# Tuning a nanobody against a DUF3168 protein

The target was a bacterial DUF3168 domain-containing protein, or possibly one domain of it. Its site was a largely helical surface, bordered by strand and loop residues, where hydrophobic side chains lay among charged ones.

Target sequence: MAGEIDFGDVLGAAEEGSAERLTLYIPSQDRNGVAFDPGPWIEDALKLLSSIGGGATAMPPADGAWLDLERQTLVREKVVLVYTFIDPERLEEKLSELRRYLHRLGRETGQGEVVCEFQGVLFKIRDYDQ

Starting nanobody: EVQLVESGGGLVQPGRSLTLSCAASGFTFSTATMTWYRQAPGKQRELVAFIFSELIFDADSVKGRFTISRDNAKNSIYLQMNSLRPEDTALYYCAARQPLSPDSDETRLYWGQGTQVTVSS

All structures and binding effects here were computed, not measured. Numbering runs sequentially along each chain and follows no antibody scheme. Each round modified the best design so far, called the parent sequence.

## Round 1: F52L

The binder's Phe52, in CDR2, lay against target Leu95 and Arg99. Predicted binding by the F52L variant resembled that of the parent sequence, so the swap was not kept. Leucine lost Arg99 but still reached Leu95, suggesting that the ring was dispensable.

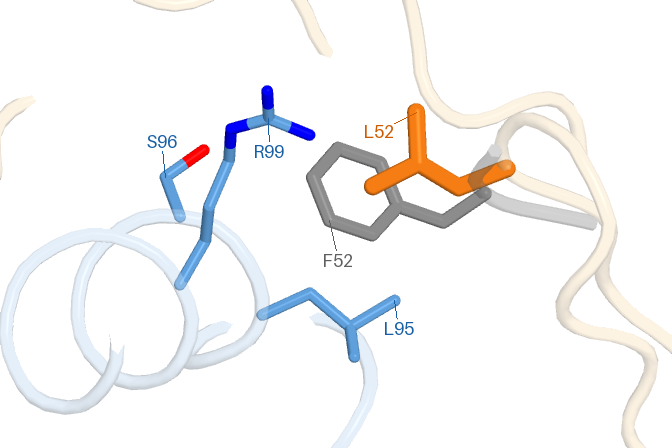
F52L near target Leu95 and Arg99, with the old side chain gray, the new one orange and target residues blue. Here and below, any dashes link polar atoms that lie close in one sampled model; only those that persist from model to model count as bonds in the text.

## Round 2: F50K, F52E, R97N and D105K

In CDR2, Phe50 touched target Leu91, Glu92 and Leu95, while Phe52 met Leu95 and Arg99. In CDR3, Arg97 and Asp105 formed salt bridges with target Glu92 and Arg100, respectively. With these swaps introduced, the computed verdict for binding was severe impairment. No reliable complex emerged, plausibly because charges now faced a hydrophobic patch and both bridging charges were lost or reversed.

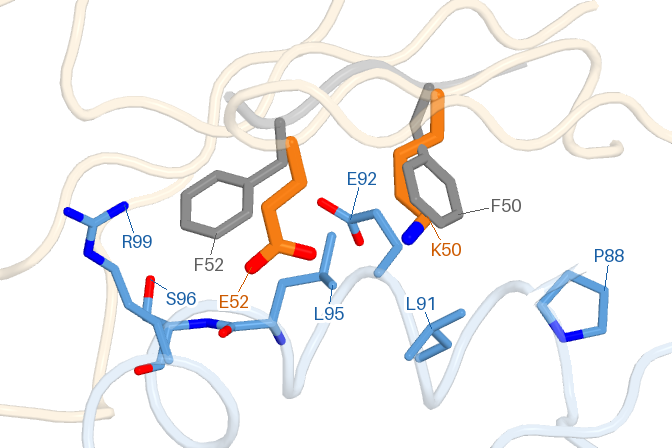
F50K and F52E overlaid on the parent complex, near target Leu91, Glu92, Leu95 and Arg99.

## Round 3: T33F, F57S and R97K

Thr33 in CDR1 and Arg97 both contacted target Glu92, and Phe57 in CDR2 rested against target Glu20, Ile86, Pro88 and Phe118. Once the swaps were made, the predicted interaction was badly undermined. The binder could not be placed with confidence. Losing the ring at 57 may have mattered, but no swap was tested alone.

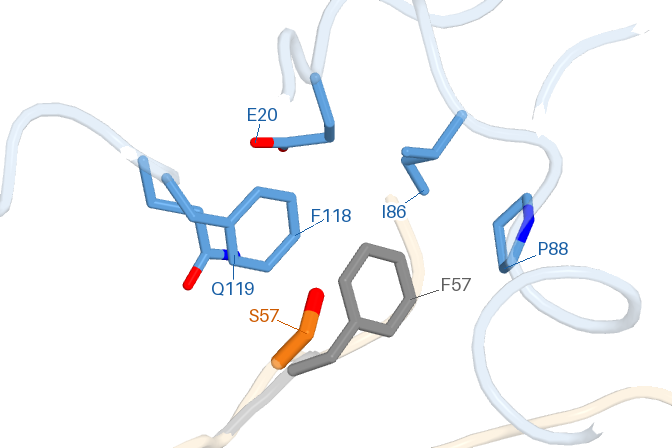
F57S overlaid on the parent complex, near target Glu20, Ile86, Pro88 and Phe118.

## Round 4: E54Y, F57M and P99Y

Glu54 in CDR2 had no lasting contact, Phe57 sat by target Pro88 and Phe118, and Pro99 in CDR3 grazed target Ser96. After these swaps, the complex was expected to form far less readily. Its geometry was uncertain, leaving the lost ring and an altered CDR3 shape as possible causes.

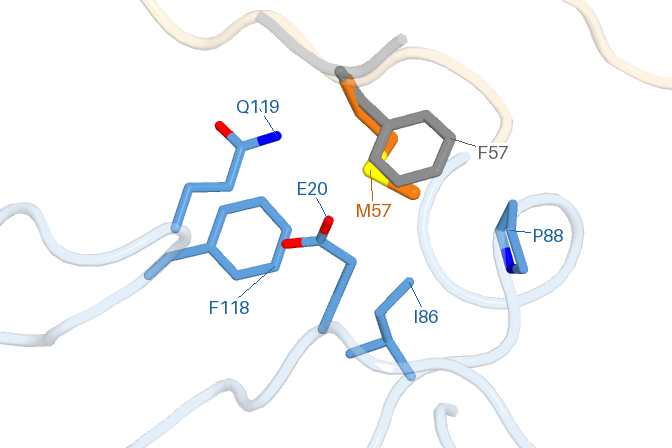
F57M beside target Glu20, Ile86, Pro88 and Phe118.

## Round 5: F50Y

This swap added a hydroxyl to binder Phe50, which nestled against target Leu91, Glu92 and Leu95. Predicted binding by the variant trailed far behind that of the parent sequence. No dependable contacts could be read, but the hydroxyl probably lacked room or a hydrogen-bond partner near the leucines.

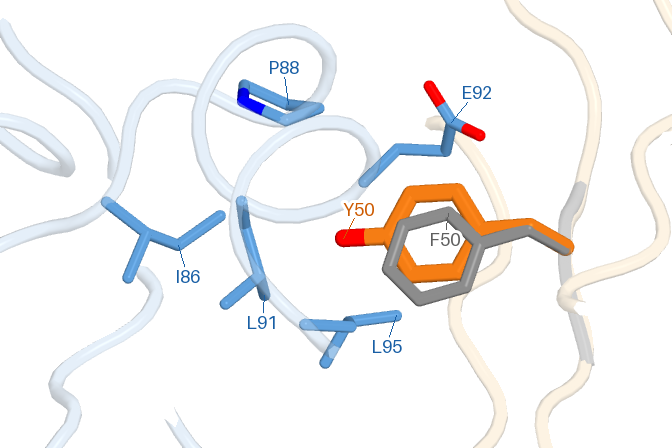
F50Y overlaid on the parent complex, near target Leu91, Glu92 and Leu95.

## Round 6: S53D, F57Y, D58Y and R97Y

In CDR2, Ser53 brushed target Arg99, Phe57 lay by target Glu20 and Pro88, and Asp58 had no regular partner. Binder Arg97 paired with target Glu92. With these swaps, the modelled verdict was heavy impairment, and no trustworthy arrangement was found. Removing the salt bridge was one plausible cause.

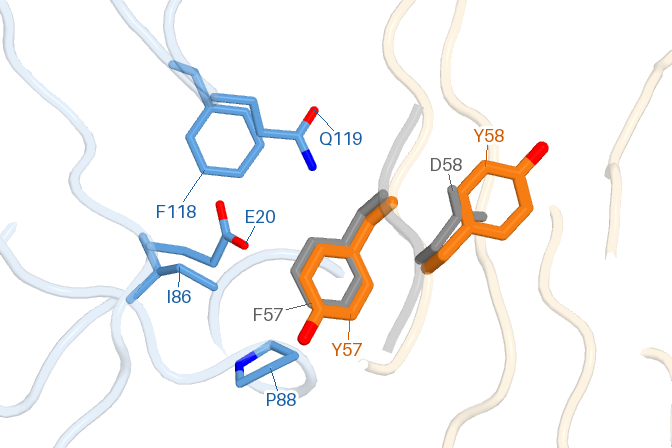
F57Y and D58Y with target Glu20, Pro88 and Phe118.

## Round 7: T33V, S53D, L55F and F57Y

Binder Thr33 touched target Glu92, and Ser53 skimmed target Arg99. In CDR2, Leu55 met target Leu95 and Phe118, while Phe57 met Glu20, Ile86, Pro88 and Phe118. Once the swaps were made, the predicted interaction was strengthened, and this variant became the parent sequence.

Val33 added target Leu95, Asp53 formed a salt bridge with target Arg99, and Phe55 kept the leucine's partners. Tyr57 lost target Ile86 but hydrogen-bonded to Glu20. Better packing and polar pairing may both have helped. S53D and F57Y were tolerated here, turning suspicion in round 6 toward D58Y or R97Y.

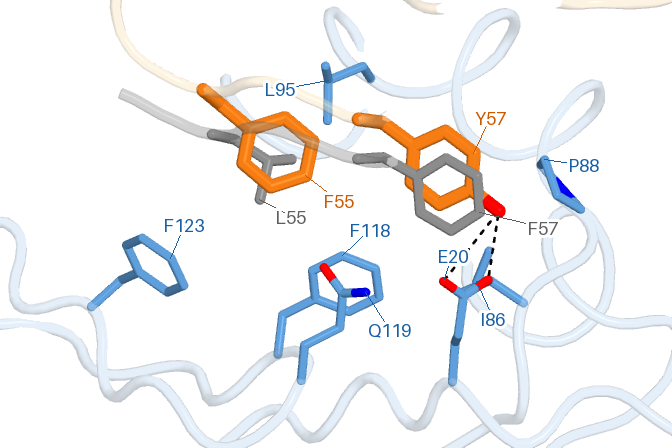
F57Y and L55F with target Glu20, Pro88, Leu95 and Phe118.

## Round 8: T31Q, F55W, R97K and D105E

Thr31 in CDR1 lightly touched target Ser96, and Phe55 leaned on target Leu95 and Phe118. Arg97 and Asp105 bridged to target Glu92 and Arg100. With these swaps, the complex was predicted to form much less readily, and its structure was unresolved. Charges were conserved, so tryptophan's bulk or altered salt-bridge geometry may have been responsible.

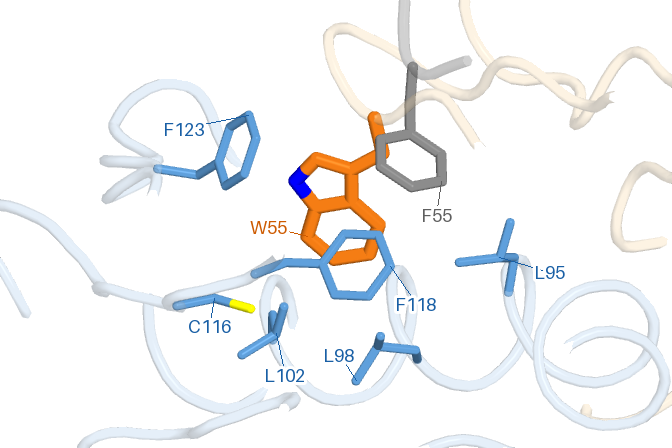
F55W with target Leu95, Phe118 and Phe123.

## Round 9: T35H

Thr35 in CDR1 made only marginal contact with target Glu92. Computed binding by the T35H variant fell far short of the parent sequence's. No credible placement showed why, though the larger ring may have crowded the interface or the binder itself.

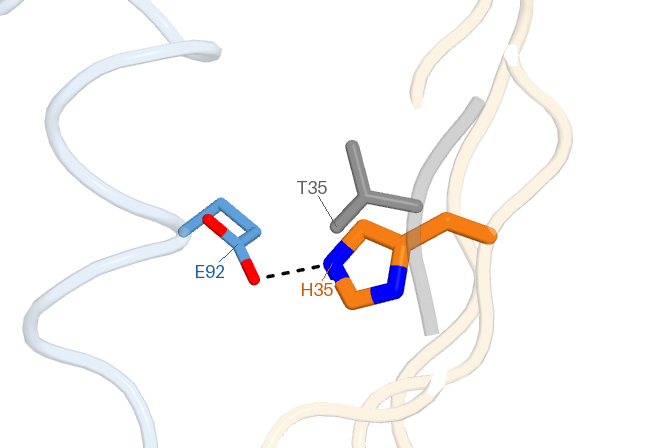
T35H beside target Glu92.

## Round 10: F50S, P102G and D105E

Binder Phe50 covered target Leu91, Glu92 and Leu95. In CDR3, Pro102 grazed target Arg100, and Asp105 formed a salt bridge with it. With these swaps introduced, the predicted verdict was severe impairment. The contacts were uncertain, but serine, like lysine and tyrosine earlier, made position 50 more polar, which probably contributed.

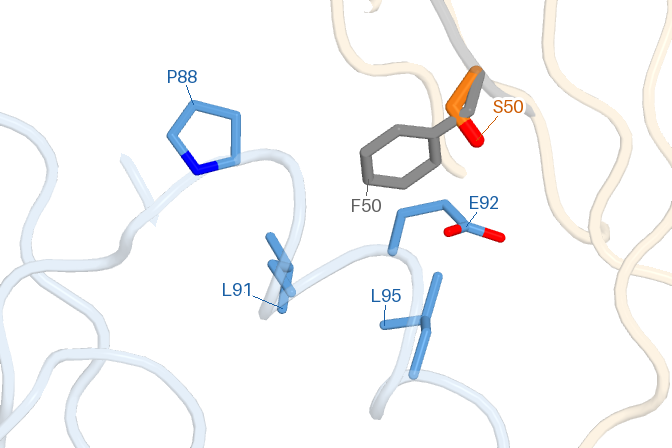
F50S overlaid on the parent complex, near target Leu91, Glu92 and Leu95.

## Round 11: F52L

Binder Phe52 still touched target Leu95 and Arg99. Once F52L was made in this background, the modelled interaction was strengthened, and the swap was carried forward. Leu52 held target Leu95, while binder Phe55 gained target Leu91. The smaller residue may have let Phe55, absent in round 1, settle closer. A swap's value could thus depend on its neighbors.

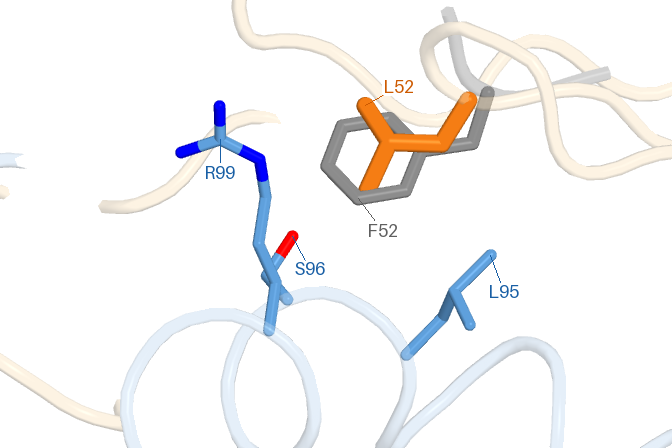
F52L with target Leu95, Ser96 and Arg99.

## Round 12: D53E, F55Y and Y57D

Binder Asp53 paired with target Arg99, Phe55 contacted target Leu91, Leu95 and Phe118, and Tyr57 hydrogen-bonded to target Glu20. After these swaps, the complex was expected to form far less readily. Without a reliable structure, the explanation was tentative: Asp57 may have repelled Glu20, and Tyr55 may have buried a hydroxyl.

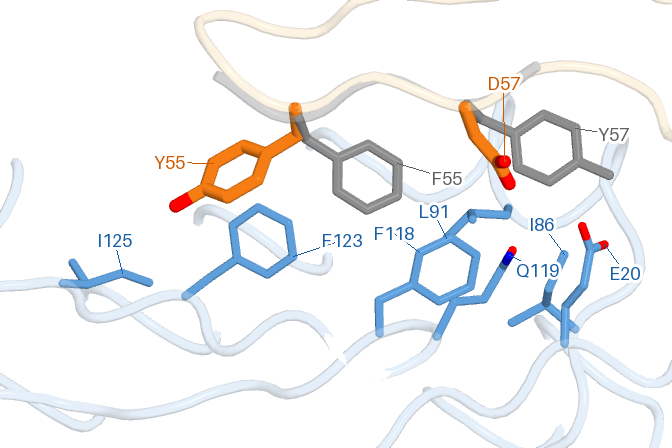
F55Y and Y57D overlaid on the parent complex, near target Glu20, Leu91 and Phe118.

## Round 13: V33M, F50Y and D53Y

Binder Val33 and Phe50 both touched target Glu92 and Leu95, and Asp53 bridged to target Arg99. Predicted binding by this variant lagged far behind that of the parent sequence, with no convincing placement. F50Y might have sufficed, given round 5, although the bridging charge was also removed.

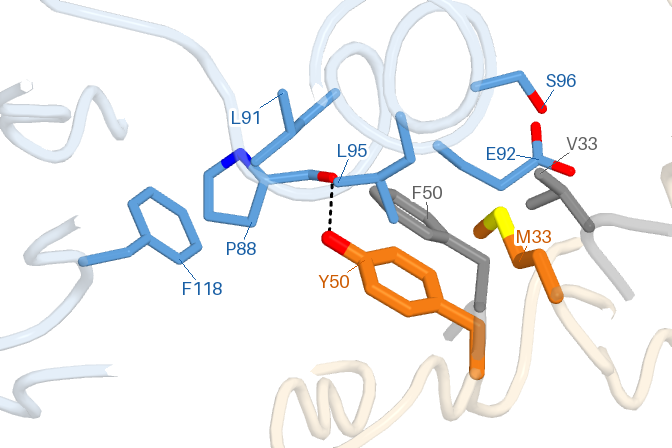
F50Y and V33M with target Leu91, Glu92 and Leu95.

## Round 14: D58Y, Q98V and L109K

Asp58 in CDR2 and Gln98 and Leu109 in CDR3 all lacked persistent target contacts. With these swaps introduced, the computed verdict was improvement, and all three entered the parent sequence.

Lys109 formed a salt bridge with target Glu92, and binder Leu52 now reached target Arg99. The added charge pair was a likely contributor, though it was not isolated. Tyr58 and Val98 still had no regular partners, so contacts did not explain any part they played.

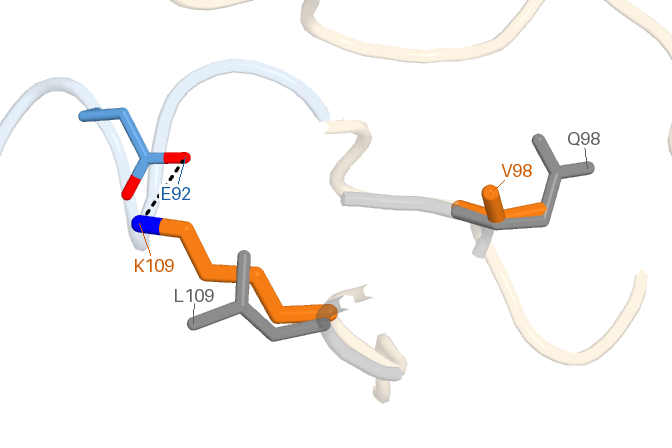
L109K and Q98V with target Glu92.

## Round 15: V33T, F55L and K109L

These swaps restored starting residues. Binder Val33 touched target Leu95, Phe55 spanned target Leu91, Leu95, Phe118 and Phe123, and Lys109 paired with target Glu92. Once they were reverted, the predicted interaction was undermined, and the parent sequence stayed.

Thr33 made only glancing contacts, Leu55 kept just target Leu95 and Phe118, and Leu109 lost the bridge. Binder Leu52 and Tyr57 also released target Arg99 and Phe118, respectively. Thinner packing and the missing charge probably shared the blame.

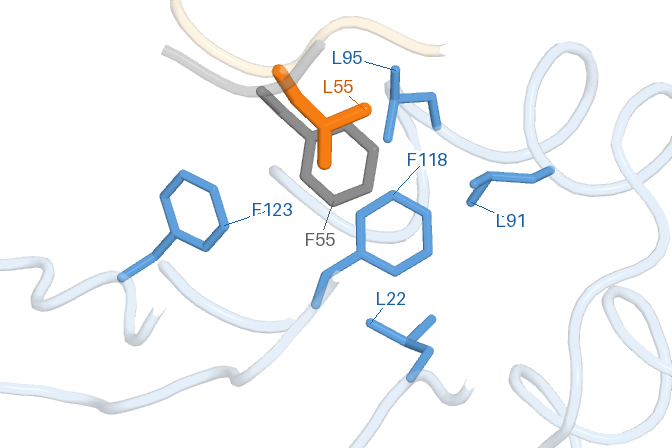
F55L with target Leu91, Leu95, Phe118 and Phe123.

## The final design and what the target favored

The best design came from round 14 and was predicted to bind far better than the start. It carried T33V, F52L, S53D, L55F, F57Y, D58Y, Q98V and L109K.

Final sequence: EVQLVESGGGLVQPGRSLTLSCAASGFTFSTAVMTWYRQAPGKQRELVAFILDEFIYYADSVKGRFTISRDNAKNSIYLQMNSLRPEDTALYYCAARVPLSPDSDETRKYWGQGTQVTVSS

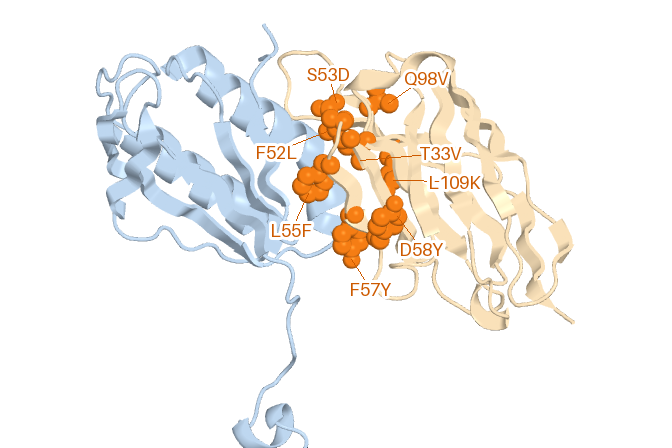
The final complex, with the target pale blue, the binder pale orange and side chains that differ from the start as orange spheres.

The predictions favored a hydrophobic center, with binder Val33, Phe50, Leu52 and Phe55 gathered around target Leu95, and Phe55 extending to target Phe118 and Phe123. An aromatic ring at binder position 57 suited target Pro88 and Phe118, although Tyr57's hydrogen bond to Glu20 was absent from the final model.

Around that center, they favored complementary charges: binder Arg97 and Lys109 for target Glu92, Lys63 for target Glu20, and Asp53 and Asp105 for target Arg99 and Arg100.

The clearest swaps to avoid were F50Y and T35H, each predicted to be very damaging alone. Variants that replaced binder Arg97 or Asp105, removed the ring at 57, or put tyrosine or tryptophan at 55 also fared badly, but always alongside other swaps, so those cautions were less certain.